The starting design is an antibody Fv, modelled against translation initiation factor IF-3 from Deltaproteobacteria.

The target: MRRRPQKPRPTGASQYRINHQIRIPQIRVIGPEGDQLGIMSPDEARDIAVEAGLDLVEVAPTAKPPVCRIMDYGKFRYEQSKKVSSARSARVEIKTLRMRPKTDTHDMETITRKARSFLEKGDKVRFVMRLRGREQAHISLWITKLNAMVETLNDIATVIQTPRIEGRMITATIEPNNSSSQSSSSSSSSAPSTTTSSSSS

The starting design: VH: EVQLLESGGGLVQPGGSLRLSCAASGFTDNSYLETWVRQAPGKGLEWVSSIITGLGSTYYADSVKGRFTISRDNSKNTLYLQMNSLRAEDTAVYYCAKIPLVFFSKGENDLWGRGTLVTVSS VL: DIQMTQSPSSLSASVGDRVTITCRASQSIGILLNWYQQKPGKAPKLLIYATSKLQSGVPSRFSGSGSGTDFTLTISSLQPEDFATYYCQQLLTNPLTFGQGTKLEIK

The two are predicted to dock like this:
């Protein structure tokens, strides 16, 4: 008798519906700090998530109405993967750095310096670039801008998730190259090949 | 392997309508332009319409604006082009494509269907 | 709209030749330019993205350069399978216009 909790929880274990994948007319929304925001449409909930620089994640699809939570989905996926390897990578965190498409060079350099500092401490870094309506017309430009910044960090970091669109955000995640830092156990062991983010379409 | 397959082309009179479908046999990530590109006989490529995977924003060439509608059915992993008020100059092979917005790693490729012919003639 | 003008419209060359095709944008597009190859009766295929990045599986004899408004596709030593029509496309803003094409024929 075995397992039932194994990942056979539903589909592909760590795959949740997020952002525009949520199409049910009414959902119960829980805010980033666990506060109940009430029942609303997915459009309203996504607007709240976008304003906070976060994602709308369907955490309880079988509830009536389904329950969604506003959270940093990249960090959440990482924490789920981390549970598999938690014994050796304790204390590794994911630091989220936020920006806008029109963030100027000085602020981008500041964000890059923060990212270097986090990576040197062994933390993983998730970048989130929020898009406004008209900025979506130049989406390739903004993806390229984020990728250029990520590439400046290739000397000390490895890309876990390349820049991609998630709702009204472009996101990317990187991890330190130094697998020998503390405990040395690197990153979530299962993650690499499951940059499955790319398999979702 | 992932493949794209167009269907729905054919012969139609001016003013008529057709709906093109583009079915995908697998999944790709969210960093693609899902695009319709057409090519009139003996002519070059013309961009017709795009939808950005993940955002849902839609865009149209001026020559088709108001007459064509791009849409996606995520449950069927299928891209559509509804073509109304067709004109002789809409005659072309129509390709669906998934064109990566930015390539970041080796192995990511554009995807194109084989094309479907639309002929608009009296 | 951003117009993309390719030169030449057609070109005859021999196997082993160095071939250069140019593409000019009506306004700056930075580096947001793709090059495609299309053989008769087939769908297009991406060769080069972001002006100079070689797509996986594309032979190293293909290279791209430029920025702003002027872009170049170069084939350093033409092979029999390179006879095709080549298109540039800008990806800065909609409409995502193509150049009119350059037909490369065997001499």
């Amino acid at each position: 008798m075995r397992r039932r909790p194994q990942k056979p929880r539903p589909t592909g274990a760590s795959q949740y519906r997020i952002n525009h994948q949520i199409r049910i007319p009414q959902i119960r929304v829980i805010g980033p700090e666990g506060d109940q925001l009430g029942i609303m449409s997915p459009d309203e909930a996504r607007d709240i998530a976008v304003e906070a620089g976060l994602d709308l994640v369907e955490v309880a699809p079988t509830a009536k109405p389904p329950v969604c939570r506003i959270m940093d989905y990249g960090k959440f996926r990482y924490e789920q993967s981390k549970k598999v390897s938690s014994a050796r990578s304790a204390r590794v965190e994911i630091k989220t750095l936020r920006m806008r498409p029109k963030t100027d060079t000085h602020d981008m350099e500041t964000i890059t310096r923060k990212a270097r500092s986090f990576l040197e401490k062994g933390d993983k870094v998730r970048f989130v670039m929020r898009l406004r309506g008209r900025e979506q017309a130049h989406i390739s430009l903004w993806i390229t801008k984020l990728n250029a910044m990520v590439e400046t960090l290739n000397d000390i970091a490895t890309v876990i998730q390349t820049p991609r669109i998630e709702g009204r955000m472009i996101t990317a995640t990187i991890e330190p190259n130094n697998s020998s830092s503390q405990s040395s156990s690197s990153s979530s062991s299962s993650a690499p090949s499951t940059t499955t983010s790319s398999s979702s379409s | 392997e992932v493949q794209l397959l167009e269907s729905g082309g054919g012969l139609v009179q001016p003013g008529g309508s057709l709906r093109l479908s583009c079915a995908a046999s697998g999944f790709t990530d969210n960093s693609y332009l899902e695009t319709w590109v057409r090519q009139a006989p003996g002519k070059g490529l013309e961009w017709v319409s795009s939808i950005i995977t993940g955002l849902g924003s839609t865009y149209y060439a001026d020559s088709v604006k108001g007459r064509f509608t791009i849409s996606r059915d995520n449950s069927k992993n299928t891209l559509y082009l509804q073509m109304n008020s067709l004109r002789a100059e809409d005659t072309a092979v129509y390709y669906c494509a998934k064109i990566p917005l930015v390539f970041f790693s080796k192995g990511e490729n554009d995807l194109w269907g084989r094309g479907t012919l639309v002929t608009v003639s009296s | 709209d951003i117009q993309m003008t390719q030169s030449p419209s057609s070109l005859s060359a021999s196997v082993g030749d160095r071939v250069t095709i140019t593409c000019r944008a009506s306004q700056s597009i930075g580096i947001l330019l793709n090059w495609y190859q299309q053989k008769p009766g087939k769908a297009p295929k991406l060769l080069i993205y972001a002006t100079s990045k070689l797509q996986s599986g594309v032979p190293s004899r293909f290279s791209g350069s430029g920025s702003g408004t002027d872009f170049t596709l170069t084939i350093s030593s033409l092979q029999p399978e390179d006879f095709a029509t080549y298109y540039c496309q800008q990806l800065l803003t909609n409409p995502l216009t193509f150049g009119q094409g350059t037909k490369l024929e065997i001499k």

Binding changes here are judged from predicted structures, so shapes and outcomes alike are computed, not measured. Numbering runs sequentially along each chain, and residues without a heavy-chain or light-chain label belong to the target.

The Fv sits along a target helix. Heavy-chain Ile52, Leu55, Ser57 and Tyr59, in CDR-H2, cover Gln136, Ala137, Ile139 and nearby Arg168. In CDR-H3, heavy-chain Leu101 meets Ile143 and Ile165, while heavy-chain Phe104 reaches Asn147 and Thr162. The light chain lies against His138, Ser140, Leu141 and Thr144. Each mutant is compared with the parent sequence, the best design so far.

What happens if we change heavy-chain isoleucine 52 to leucine and light-chain leucine 92 to serine? Predicted binding is far weaker. The original side chains rest against Ile139 and Leu141 respectively, and the mutant has no reliable placement. Altered branching or lost hydrophobic surface could be responsible.

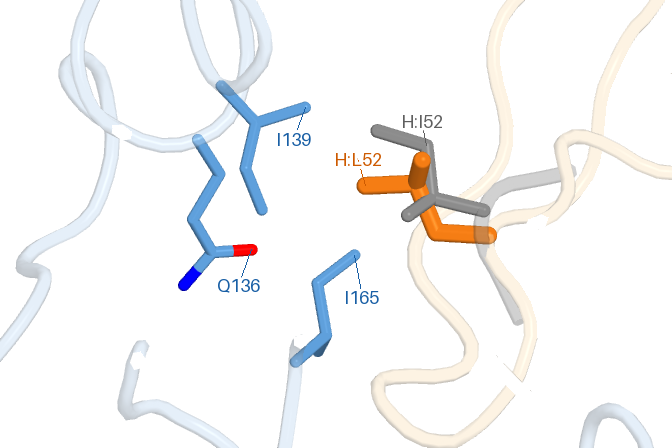
Heavy-chain isoleucine 52 to leucine near Gln136, Ile139 and Ile165, with the old side chain gray, the new one orange and target residues blue. Throughout, dashed lines are the polar contacts of just the one model drawn; the text follows the consensus of the predictions, so the two can differ.

How about heavy-chain glycine 54 to proline with heavy-chain phenylalanine 104 to methionine? The modelled interaction is essentially unchanged. Proline settles against Ile165, where glycine only grazed Gly167, but methionine gives up the ring's contacts with Asn147 and Thr162. Gain and loss may cancel, and the parent sequence stays.

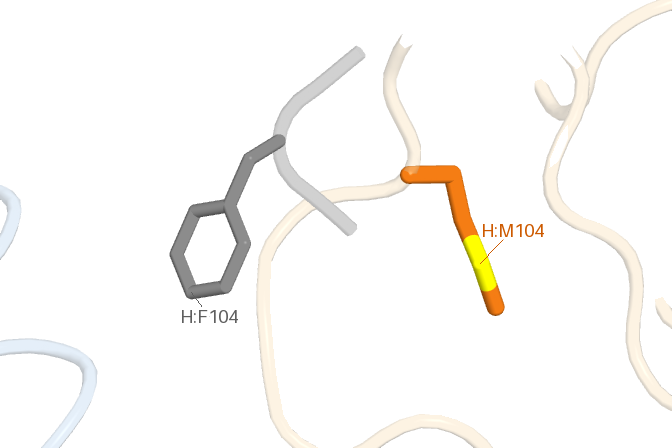
Heavy-chain phenylalanine 104 to methionine, with no target residue close enough to draw.

What follows from heavy-chain serine 57 to isoleucine and heavy-chain leucine 101 to isoleucine? The calculation strongly disfavors this mutant and finds no dependable pose. Isoleucine's side chain cannot make serine's hydrogen bond to Gln136, and its branching may fit Ile143 and Ile165 less well than leucine's.

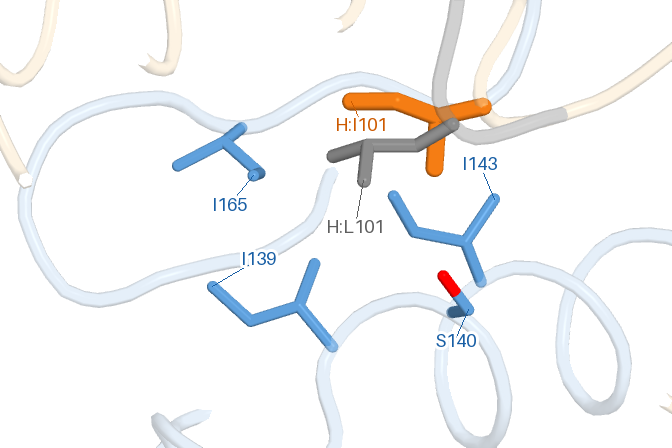
Heavy-chain leucine 101 to isoleucine, beside Ile139, Ser140, Ile143 and Ile165.

And heavy-chain serine 31 to asparagine, in CDR-H1, with light-chain leucine 92 to tyrosine, in CDR-L3? Predicted binding is stronger, and this becomes the parent sequence. Serine merely brushed Arg164; asparagine lies against it and hydrogen-bonds to the backbone of Pro163 and Ile165, a natural role for an amide. Tyrosine keeps leucine's backbone bond to His138 and contact with Leu141, and adds packing against His138. The pose shifts, and light-chain Asn94 bonds to the Ala137 backbone. Either change could be helping.

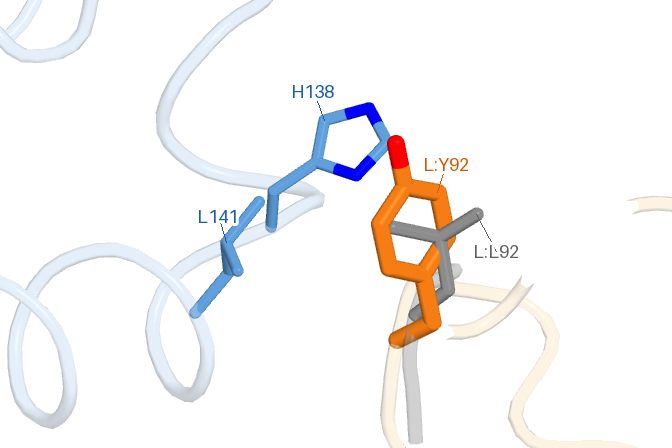
Light-chain leucine 92 to tyrosine, with His138 and Leu141.

What do heavy-chain serine 57 to asparagine and heavy-chain phenylalanine 103 to threonine do? The modelled interaction gets weaker. Asparagine preserves the Gln136 bond, and threonine reaches Thr144 where phenylalanine had no lasting partner. The cost may lie elsewhere: heavy-chain Tyr59 loses its bond to the Ala137 backbone, and heavy-chain Leu101 leaves Ile139.

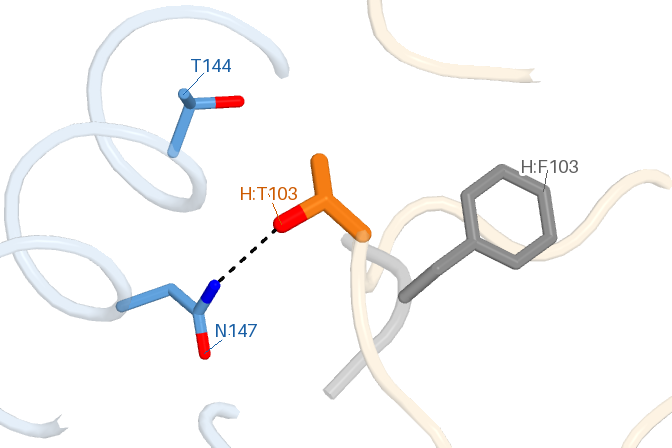
Heavy-chain phenylalanine 103 to threonine, near Thr144 and Asn147.

Where do heavy-chain threonine 53 to alanine and heavy-chain serine 105 to glutamine take us? Predicted binding holds about level, so neither is kept. Alanine, like threonine, only skims Ile165. Glutamine bonds to Thr162 where serine made no regular contact, but an added hydrogen bond need not pay, perhaps because it merely replaces one to water.

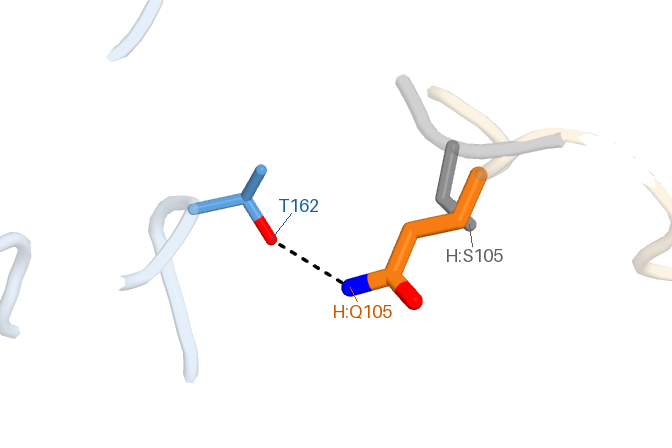
Heavy-chain serine 105 to glutamine, with Thr162.

What about heavy-chain valine 102 to phenylalanine and heavy-chain phenylalanine 104 to threonine? The calculation favors the pair, and both carry forward. Valine had no consistent contact, whereas the new ring spans Ile143, Asn147, Thr162 and Pro163. Threonine retains Thr162 but releases Asn147. Moving the bulk along CDR-H3 plausibly covers this partly hydrophobic patch better.

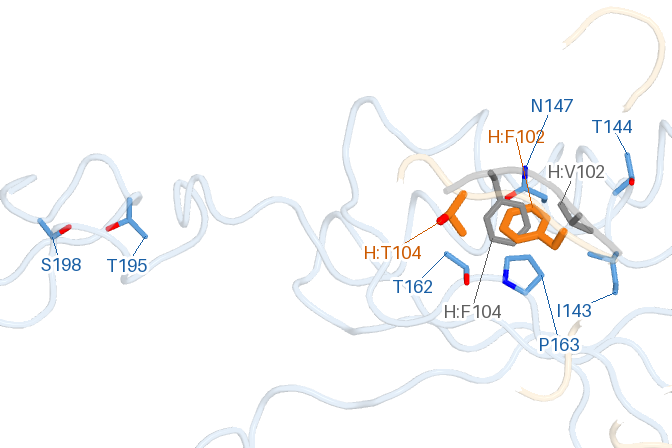
Heavy-chain valine 102 to phenylalanine and phenylalanine 104 to threonine, with target residues including Ile143, Asn147, Thr162 and Pro163.

How does heavy-chain leucine 55 to glycine fare alongside heavy-chain phenylalanine 102 to asparagine? Predicted binding is weaker. Leucine nestled among Leu131, Gln136, Ile165 and Arg168; glycine just grazes Gly167. Asparagine still meets Ile143 and bonds to Asn147 and the Pro163 backbone, and heavy-chain Gly54 gains a backbone bond to Gly167. These apparently cannot offset the lost packing, especially as heavy-chain Asn31 lets go of Pro163 and heavy-chain Thr104 of Thr162.

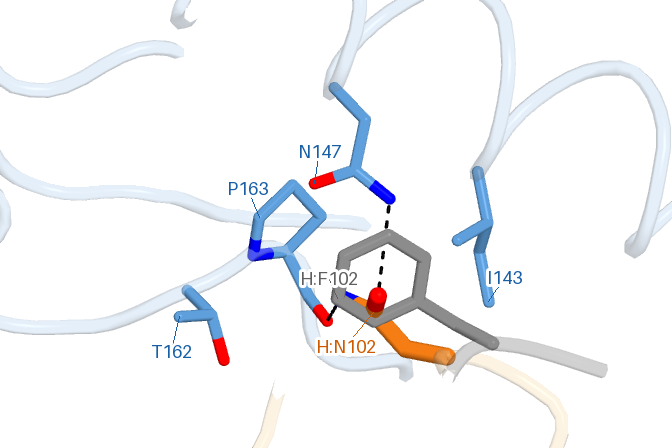
Heavy-chain phenylalanine 102 to asparagine, with Ile143, Asn147, Thr162 and Pro163.

Suppose we change heavy-chain phenylalanine 103 to isoleucine and, in CDR-L1, light-chain glycine 30 to glutamate? The modelled interaction gets stronger, giving a new parent sequence. Neither heavy-chain side chain holds the target steadily, and glutamate only brushes Leu141 where glycine had no partner. The contacts do not explain this result.

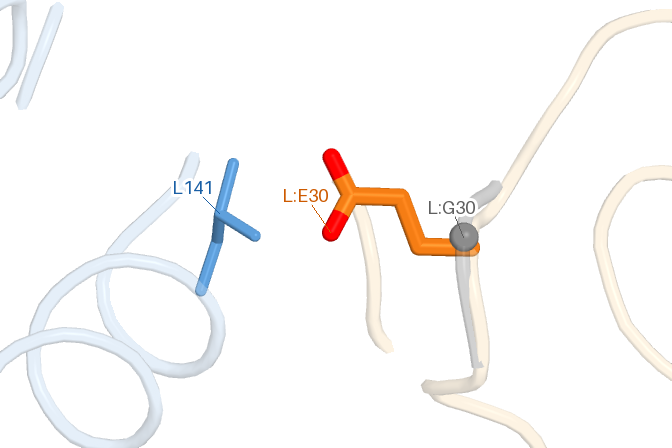
Light-chain glycine 30 to glutamate, near Leu141.

What comes of heavy-chain asparagine 31 to serine with heavy-chain glycine 54 to phenylalanine? Predicted binding is much weaker. Serine forfeits the backbone bonds to Pro163 and Ile165 and scarcely reaches Arg164, probably because it is too short. Phenylalanine loses even glycine's faint contact with Ile165 and Gly167, and the pose moves.

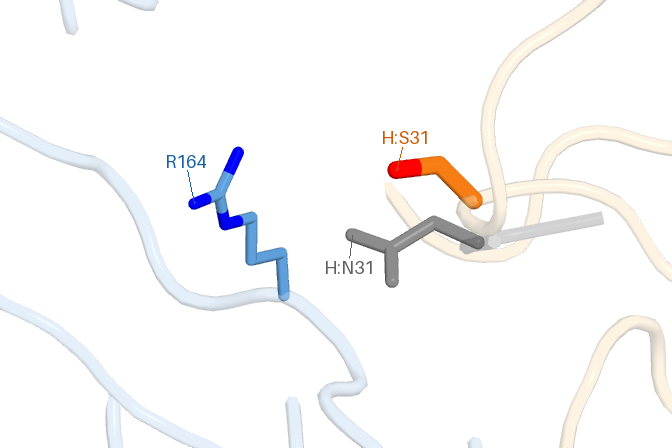
Heavy-chain asparagine 31 to serine, beside Arg164.

And heavy-chain asparagine 30 to glycine with heavy-chain phenylalanine 102 to glycine? This mutant is disfavored by the calculation. The first change removes a hydrogen bond and packing at Ile165; the second trades contact with Ile143 and Asn147 for a backbone bond to Ser140. The Fv resettles, bringing heavy-chain Asn31 against Ile143 and Ile165 and bonding heavy-chain Ile103 to Thr144, but heavy-chain Tyr59 and light-chain Asn94 both lose their bonds to Ala137. The missing side chains may have held the orientation.

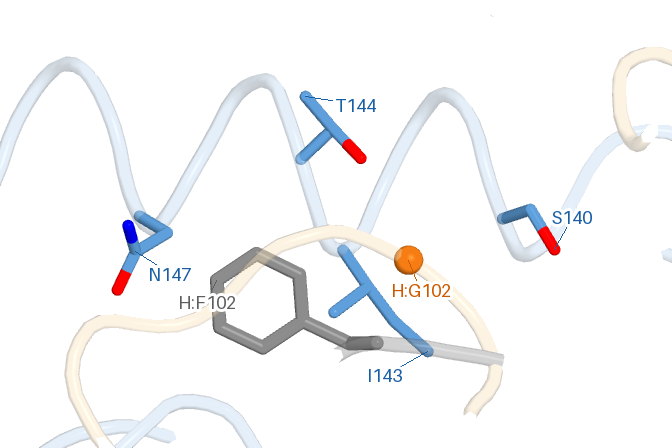
Heavy-chain phenylalanine 102 to glycine, with Ser140, Ile143, Thr144 and Asn147.

What results from heavy-chain serine 57 to lysine and heavy-chain leucine 101 to tyrosine? The modelled interaction weakens. Lysine drops the Gln136 bond, only skimming that residue and Gly133. Tyrosine keeps leucine's contacts with Ile139, Ser140 and Ile143 and adds Ile165, yet the pose shifts and heavy-chain Asn31 loses its hold from Pro163 to Ile165. Extra bulk may be displacing that anchor.

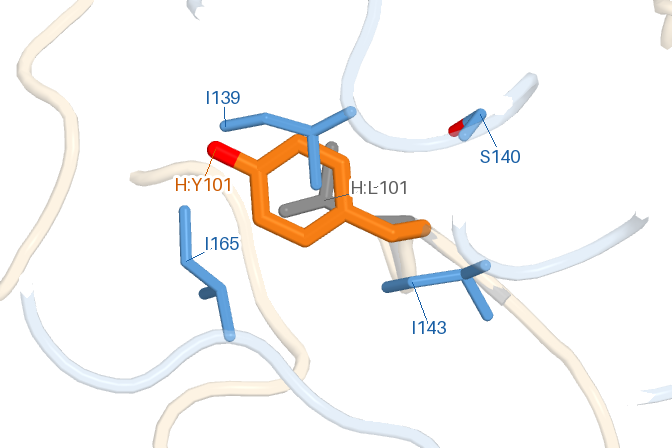
Heavy-chain leucine 101 to tyrosine, among Ile139, Ser140, Ile143 and Ile165.

What if heavy-chain asparagine 31 to serine comes with light-chain tyrosine 92 to valine? Predicted binding is far weaker. Serine again lacks the bonds to Pro163 and Ile165. Valine keeps the backbone bond to His138 but seems too small to cover His138 and Leu141. A new bond from light-chain Thr93 to His138 does not compensate.

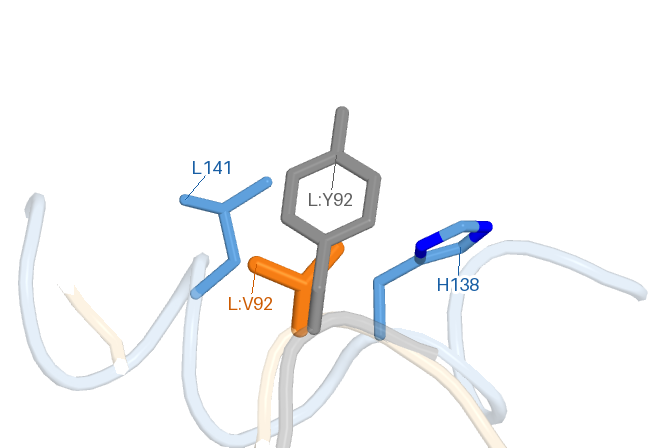
Light-chain tyrosine 92 to valine, with His138 and Leu141.

How about heavy-chain tyrosine 59 to isoleucine and light-chain leucine 91 to threonine? The calculation heavily disfavors them. Tyrosine leaned on Ala137 and bonded to its backbone; isoleucine, shorter and lacking a hydroxyl, does neither. Threonine grazes Ser140 just as leucine did. Heavy-chain Leu55 also loses Arg168, heavy-chain Leu101 loses Ile139, and light-chain Asn94 loses its Ala137 bond, suggesting a wider loosening.

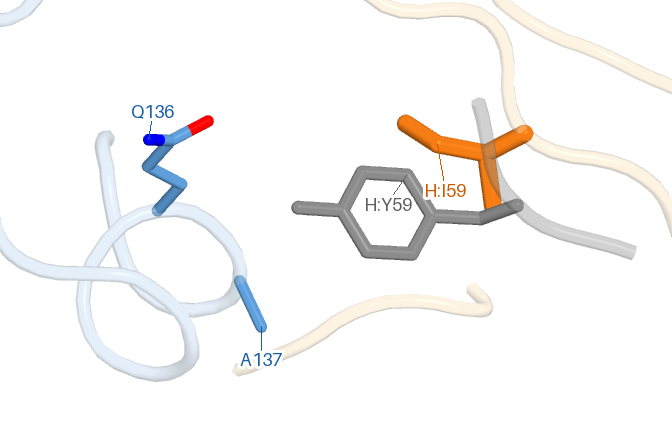
Heavy-chain tyrosine 59 to isoleucine, near Gln136 and Ala137.

What do we get from heavy-chain threonine 53 to valine and heavy-chain phenylalanine 102 to leucine? Predicted binding is stronger, and this mutant becomes the parent sequence. Neither threonine nor valine engages the target steadily. Leucine keeps Ile143 and Asn147 and adds Pro163, while heavy-chain Asp29 forms a salt bridge with Arg164. A flexible aliphatic side chain may seat better than the ring.

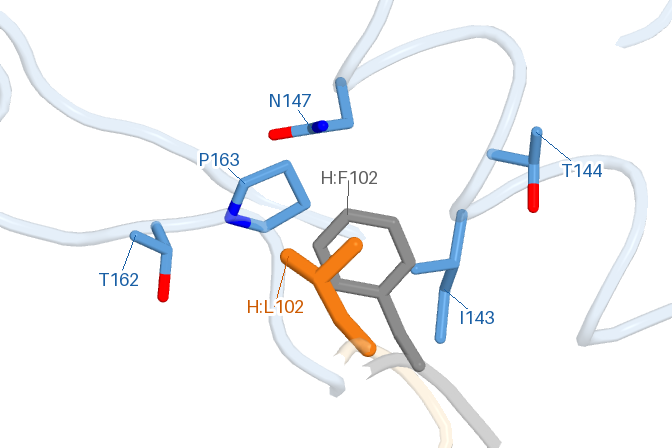
Heavy-chain phenylalanine 102 to leucine, with Ile143, Thr144, Asn147, Thr162 and Pro163.

And heavy-chain glycine 54 to alanine with heavy-chain leucine 102 to phenylalanine? The modelled interaction gets weaker. Alanine rests on Ile165, which glycine only brushed, but the ring misses Pro163 and the Arg164 salt bridge disappears. This mirrors the previous mutant and points toward leucine, though neither comparison isolates it.

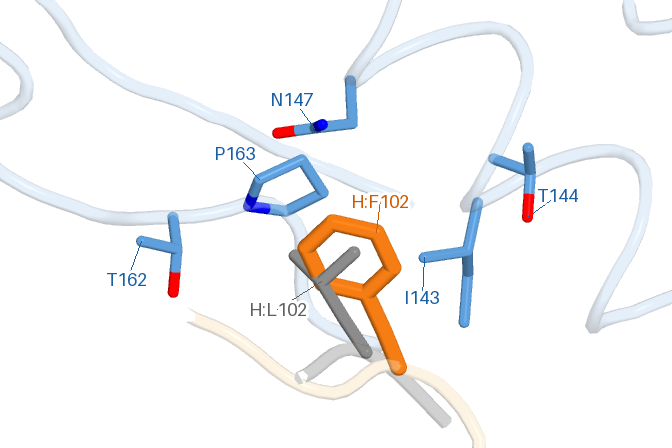
Heavy-chain leucine 102 to phenylalanine, with Ile143, Thr144, Asn147, Thr162 and Pro163.

The best design therefore carries heavy-chain Asn31, Val53, Leu102, Ile103 and Thr104, with light-chain Glu30 and Tyr92. Its predicted binding is far stronger than the starting design's, and its interface is confidently modelled.

Its sequence: VH: EVQLLESGGGLVQPGGSLRLSCAASGFTDNNYLETWVRQAPGKGLEWVSSIIVGLGSTYYADSVKGRFTISRDNSKNTLYLQMNSLRAEDTAVYYCAKIPLLITSKGENDLWGRGTLVTVSS VL: DIQMTQSPSSLSASVGDRVTITCRASQSIEILLNWYQQKPGKAPKLLIYATSKLQSGVPSRFSGSGSGTDFTLTISSLQPEDFATYYCQQLYTNPLTFGQGTKLEIK

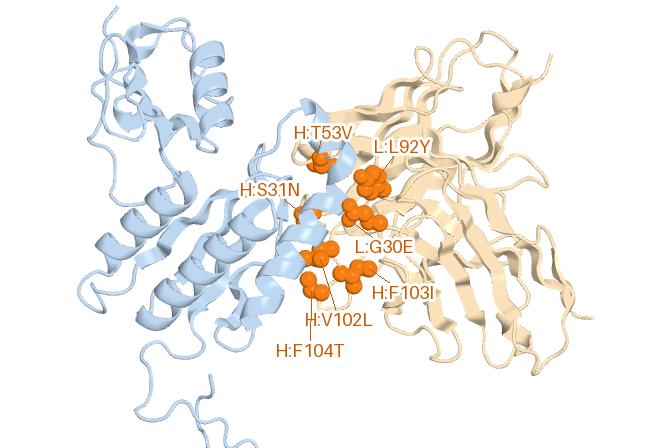
The whole final complex, with the target pale blue, the binder pale orange and side chains that differ from the start as orange spheres.

What does this target want? Since changes came in pairs, individual preferences remain inferences. The predictions favor hydrophobic side chains of moderate size between helix and strand: heavy-chain Ile52, Leu55, Leu101 and Leu102, covering Ile139, Ile143, Pro163 and Ile165. They favor polar partners alongside, with heavy-chain Asn31 bonding to the backbone of Pro163 and Ile165, and heavy-chain Asp29 and Asn30 engaging Arg164. From Gln136 to Leu141, they favor small, polar heavy-chain Ser57, aromatic heavy-chain Tyr59 and light-chain Tyr92, and light-chain Asn94 at the Ala137 backbone.

The calculation tends to disfavor shrinking these anchors, enlarging heavy-chain position 57, replacing heavy-chain Leu101 or putting an aromatic ring at heavy-chain position 54. New hydrogen bonds bring no predicted benefit in mutants that also give up established packing.